Designing a nanobody against the Orientia ATP synthase epsilon chain

This site on the ATP synthase epsilon chain from Orientia posed a problem of mixed chemistry. Its strands offered nonpolar side chains and exposed backbone, but acidic, basic and polar residues lay close by. A binder had to cover the greasy surface while accommodating those neighbours.

The target sequence: MKPINSTTLIVKILALEKIIYNNNTVDMLVLPGLEGVLAVLPQHLPMLVVLKFGIVEVHYNDRNIDRFTISGGIVKVDSQVVDIISMFAMNCTHIDGLKIKAKIEEINAVTSSKQSTLLQEEHKFLIANLELLS

The starting nanobody: QVQLQESGGGLVQAGGSLRLSCAAAGRTDSLKQMGWFRQAPGKEREFVGTMFLSGGLTYYADSVKGRFIISRDNAKNTVYLQMNSLKPEDTAVYYCAAAPSNFVTESAYNYWGQGTQVTVSS

In silico complex, binder last:
Amino acid sequence: MKPINSTTLIVKILALEKIIYNNNTVDMLVLPGLEGVLAVLPQHLPMLVVLKFGIVEVHYNDRNIDRFTISGGIVKVDSQVVDIISMFAMNCTHIDGLKIKAKIEEINAVTSSKQSTLLQEEHKFLIANLELLS
Amino acid sequence: QVQLQESGGGLVQAGGSLRLSCAAAGRTDSLKQMGWFRQAPGKEREFVGTMFLSGGLTYYADSVKGRFIISRDNAKNTVYLQMNSLKPEDTAVYYCAAAPSNFVTESAYNYWGQGTQVTVSS
Repeated sequence: MKPINSTTLIVKILALEKIIYNNNTVDMLVLPGLEGVLAVLPQHLPMLVVLKFGIVEVHYNDRNIDRFTISGGIVKVDSQVVDIISMFAMNCTHIDGLKIKAKIEEINAVTSSKQSTLLQEEHKFLIANLELLS
Repeated sequence: QVQLQESGGGLVQAGGSLRLSCAAAGRTDSLKQMGWFRQAPGKEREFVGTMFLSGGLTYYADSVKGRFIISRDNAKNTVYLQMNSLKPEDTAVYYCAAAPSNFVTESAYNYWGQGTQVTVSS
């Protein structure tokens, strides 16, 4: 029996330990690596890469592209399986600038001494997303 | 050692098309991608697009998506840049570049052509 070859990646995006995206038909993944933009294709050698804030592009089923912003994190690649682990992630096709501004105002209304570290990091992520929209 | 040679540059009117070619010679077996950068007068060199050689998948800068198409011949030693719907702001020297990795950061490209001039008149 010869080894089974795959022409696709199995990609999961996990934000705060929840799976927010799962796609097993991925042709190529483009990532905001700390050392630069990186593409992952099927049959890649195992690797672990540190990610910065930026856009993840998921290219699948010919010419379809899903885009996400992530707050940074890591990607684990093992053969065709790819796990993207971040604190925050947001689908770019569903970014609504008014909703983002409203969430920022909610955080601003909390006294700074009572803002959790997680809330402060979410605030930074939301501001960064508004900058991408402008 | 890899040698890259661009061709196909020239003068074209806005809305027109050009096709650039890049032939690779030498030890090409270690290459993971071949792609294109451009440099307009007085500006930094910028990424245009690339082809990942193992599967022929392409990746483009946002400014050229939908207008530029990278392809290759069956021998896989030549890549092309089909530039459509050209605009005056596409005027630049276009460089072919090749890399032994899948990083698309300019510093990851070890081999560069001499460049070919593309001028888009209004």

Every structure and outcome here was computed, so each describes binding as a model predicted it, with nothing measured. Residues are numbered sequentially along each chain, without an antibody numbering scheme.

At the start, the nanobody's CDR2 loop laid F52, L57 and Y59 against the target, while CDR3 residues 102 to 105 ran along target G36 to A39. Framework residues D62 and K65 formed salt bridges with target R67 and E57, respectively. Each candidate was made from, and compared with, the best design so far, called the parent sequence.

1. N102F, in CDR3, left predicted binding essentially unchanged. The asparagine had packed on target A39 and shared a backbone hydrogen bond with it. Phenylalanine preserved both and also reached target L41 and H44, but the extra contact brought no clear advantage, and the mutation was not kept.

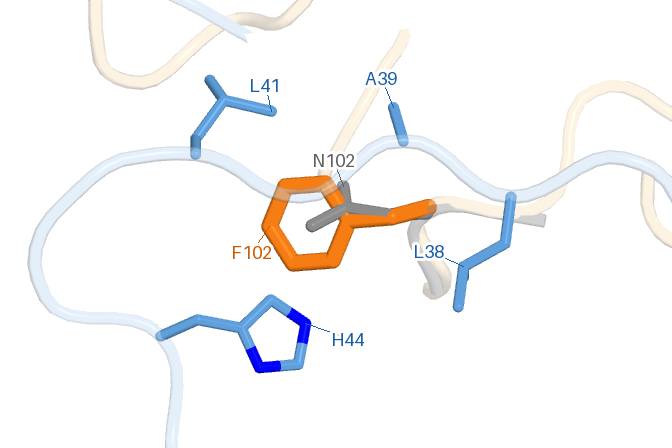
The N102F mutation beside target L38, A39, L41 and H44, with the old side chain gray, the new one orange and target residues blue, as in all the close-ups. Each close-up shows one of several predicted models, with close polar atoms joined by dashes; a bond that most other predictions lack is treated as absent in the text.

2. With F52Y, in CDR2, the candidate came out far behind in the prediction. F52 had rested on a nonpolar patch formed by target M28, A39 and L41, and the tyrosine version could not be placed reliably. The added hydroxyl may have found neither room nor a hydrogen-bonding partner there.

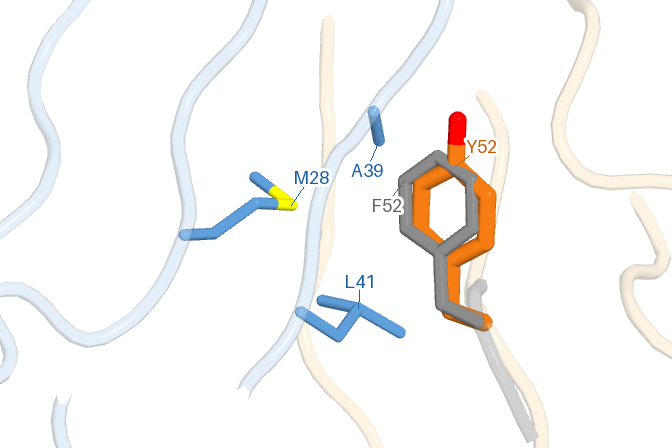
F52Y, shown with target M28, A39 and L41.

3. V104T, in CDR3, greatly reduced predicted binding. Valine had packed against target V37 while their backbones hydrogen-bonded, and no dependable complex emerged with threonine. Since the two side chains are similar in shape, the likely cost was putting a hydroxyl into a hydrophobic contact.

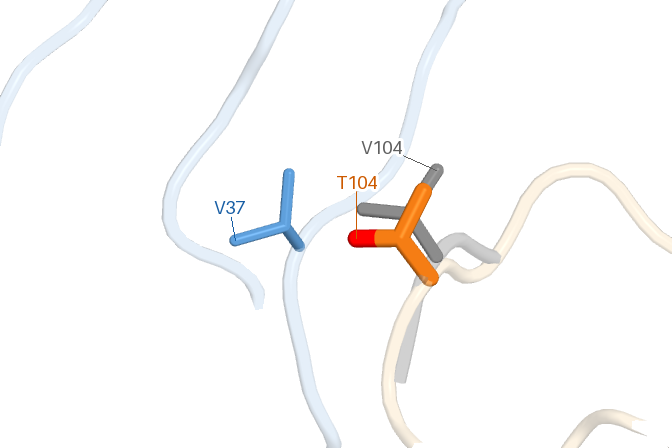
V104T next to target V37.

4. S54F, in CDR2, ranked about level with the parent sequence. Serine had only grazed target L41, whereas phenylalanine packed on target Q43. A ring against this polar loop residue apparently offered little, and serine stayed.

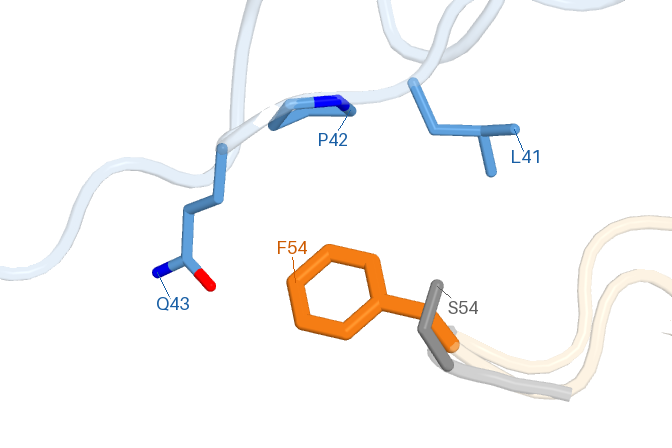
S54F with target L41, P42 and Q43.

5. The F52V candidate was predicted to bind much worse. The model found no convincing arrangement to replace the one with F52 on target M28, A39 and L41. Valine is nonpolar too, but was probably too short to span that patch.

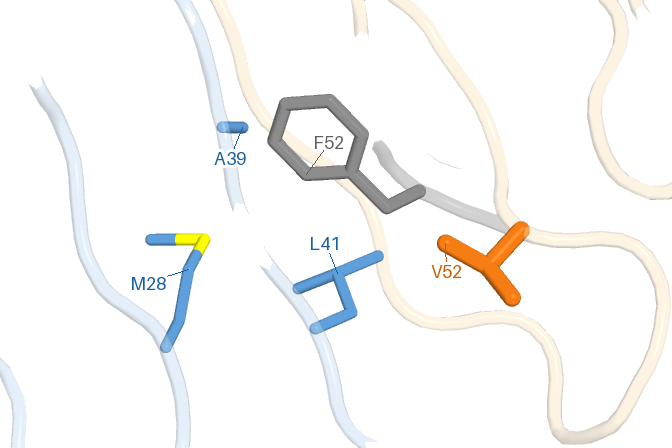
F52V alongside target M28, A39 and L41.

6. Three CDR2 mutations together, F52Y, S54A and L57Y, made the modelled interaction far weaker. They altered the ring on the nonpolar patch, the serine near target L41 and the leucine on target D27 and M28, leaving the binding geometry uncertain. F52Y alone had produced a similar loss, so little could be learned about the other two.

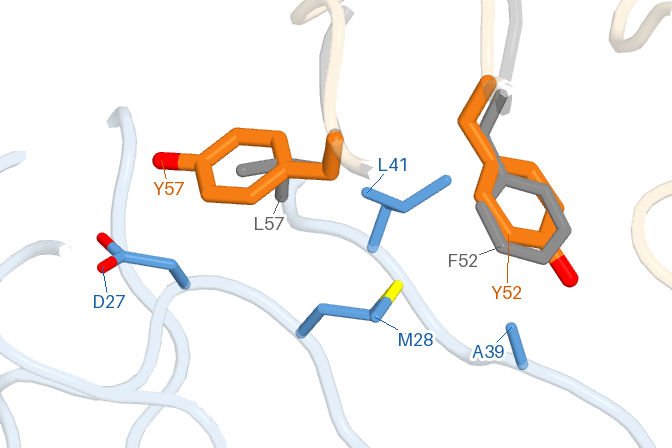
F52Y and L57Y among target D27, M28, A39 and L41.

7. F103E, in CDR3, ranked worse. Phenylalanine had packed on target L38, but glutamate merely brushed E35, V37 and L38. Nanobody Y59 gained contact with target E57, without making up the difference. Losing the ring and bringing a negative charge near E35 could both have contributed.

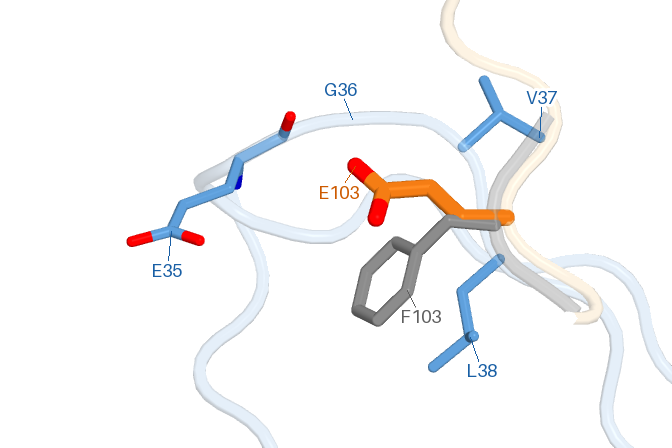
F103E near target E35, G36, V37 and L38.

8. For L57I, in CDR2, predicted binding was about the same. Leucine had touched target D27 and M28, and isoleucine touched M28 and L41. This looked like an even trade between similar side chains, and the parent sequence stood.

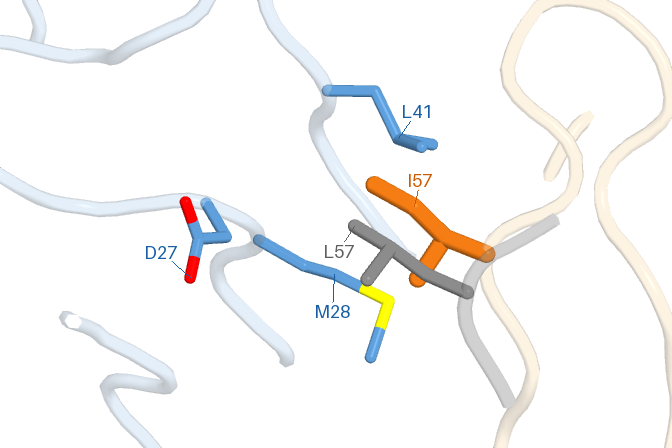
L57I with target D27, M28 and L41.

9. Y59N, also in CDR2, ranked far worse. Tyrosine had packed on target V30, and with asparagine the model could not settle on a bound position. The small polar amide presumably lacked the reach and surface to replace the ring.

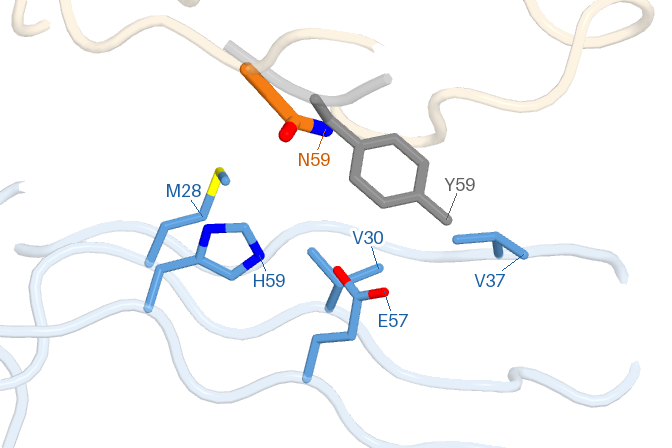
Y59N and target M28, V30, V37, E57 and H59.

10. T105F, in CDR3, came out behind in the prediction. Threonine had sat against target G36, and phenylalanine contacted both G36 and E35. Elsewhere, the salt bridge from nanobody D62 to target R67 disappeared, suggesting that the bulkier residue had shifted the fit.

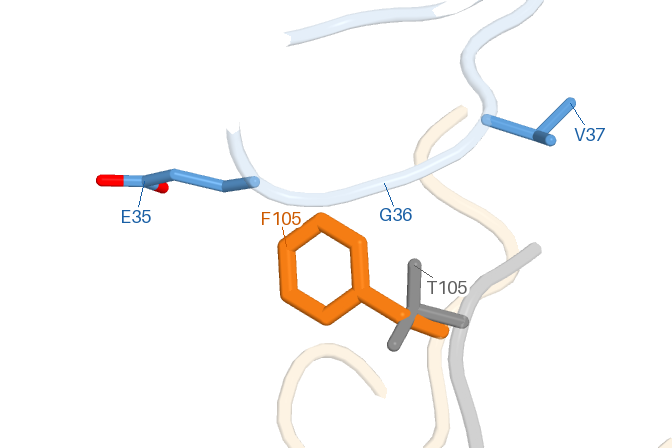
T105F beside target E35, G36 and V37.

11. F52W sharply reduced predicted binding. No trustworthy placement remained from which to read contacts. Tryptophan retained aromatic character, but its larger ring system may not have fitted where phenylalanine met target M28, A39 and L41.

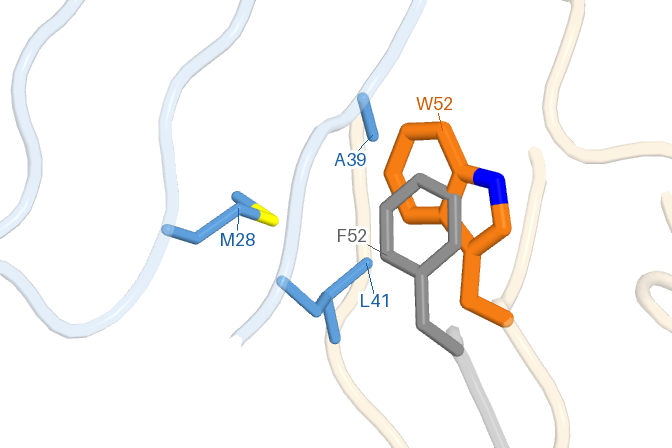
F52W with target M28, A39 and L41.

12. With L57R, predicted binding improved. Leucine had packed on target D27 and M28. Arginine packed on D27 and L41 and formed salt bridges with the target's D27 and D62. Since isoleucine had also reached L41 without benefit, pairing a positive charge with these acids was the likelier explanation. This candidate became the parent sequence.

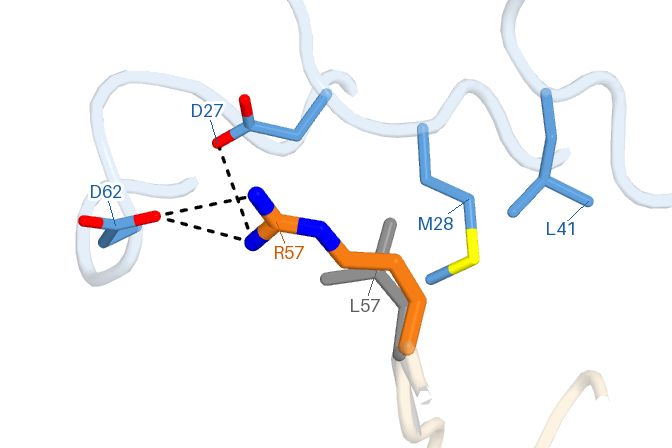
L57R among target D27, M28, L41 and D62.

13. F52D, made on the new parent sequence, was predicted to bind far worse. The model gave no reliable picture of the complex. Aspartate removed the ring from target M28, A39 and L41 and substituted a charge, which would probably be costly to bury there.

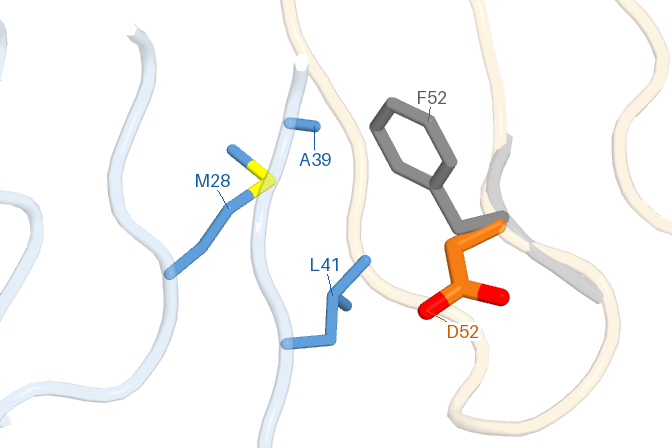
F52D laid onto the earlier design's pose, with target M28, A39 and L41.

14. The F103Y candidate ranked better. In the parent sequence, phenylalanine packed on target G36 and L38. Tyrosine held both contacts and extended to E35. No new hydrogen bond appeared, so the gain may have come from broader coverage at a polar edge that could accept a hydroxyl. F103Y was carried forward with L57R.

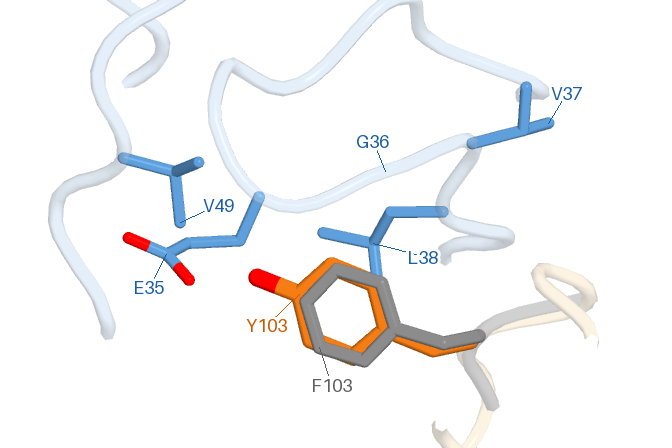
F103Y beside target E35, G36, V37, L38 and V49.

15. S54R, N102F and V104L together made the modelled interaction stronger. S54 had lacked a steady contact, whereas R54 hydrogen-bonded to target Q43. F102 exchanged packing on target A39 for L41 and H44, and L104 packed on target V37 as valine had. Both kept their backbone hydrogen bonds. Nanobody R57 gained a hydrogen bond to target H59 but lost its packing on D27 and its salt bridge to target D62. Nanobody Y59 gained packing and a hydrogen bond with target E57, while T105 lost a hydrogen bond to the target's V37 backbone. N102F alone had been neutral in an earlier background and the others were never tried singly, so no one mutation could be credited. All three were kept.

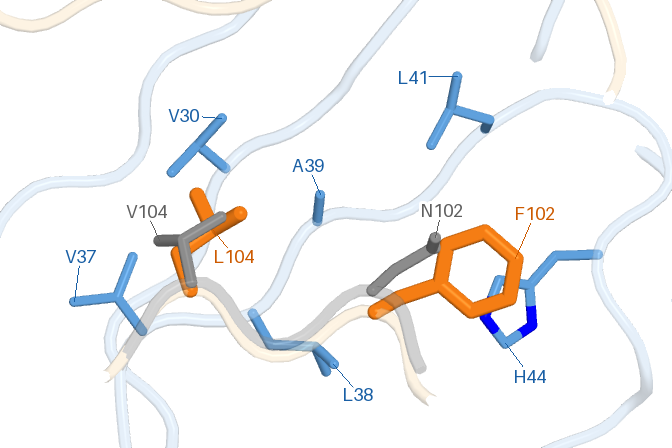
N102F and V104L with target V30, V37, L38, A39, L41 and H44.

That candidate was the best overall. Carrying S54R, L57R, N102F, F103Y and V104L, it ranked far better than the starting nanobody, and its interface was predicted with confidence.

The final sequence: QVQLQESGGGLVQAGGSLRLSCAAAGRTDSLKQMGWFRQAPGKEREFVGTMFLRGGRTYYADSVKGRFIISRDNAKNTVYLQMNSLKPEDTAVYYCAAAPSFYLTESAYNYWGQGTQVTVSS

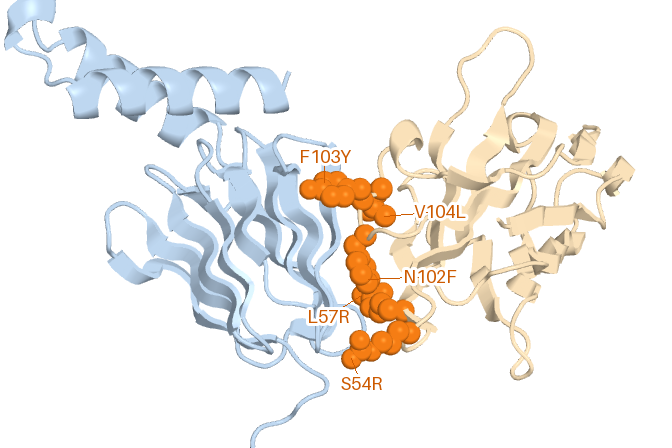
The whole final complex, with the target pale blue, the nanobody pale orange and side chains that differ from the start as orange spheres.

For this target, the predictions favored a hydrophobic centre with polar partners around it. The centre called for phenylalanine at nanobody position 52, on target M28, A39 and L41, and tyrosine at 59, over target V30 and E57. Position 104 suited a nonpolar side chain against target V37, either valine or, in the final combination, leucine. Backbone hydrogen bonds from nanobody 102 and 104 to target A39 and V37 persisted from start to finish.

Around that centre, the predictions favored arginine at 57 beside target D27, tyrosine at 103 along target E35, G36 and L38, and the compact threonine at 105 on target G36. R54 and F102 had support only as part of a combination. The changes to avoid were any tested replacement of F52, asparagine at 59, threonine at 104, glutamate at 103 and phenylalanine at 105. Added aromatic contact did not, by itself, ensure better predicted binding.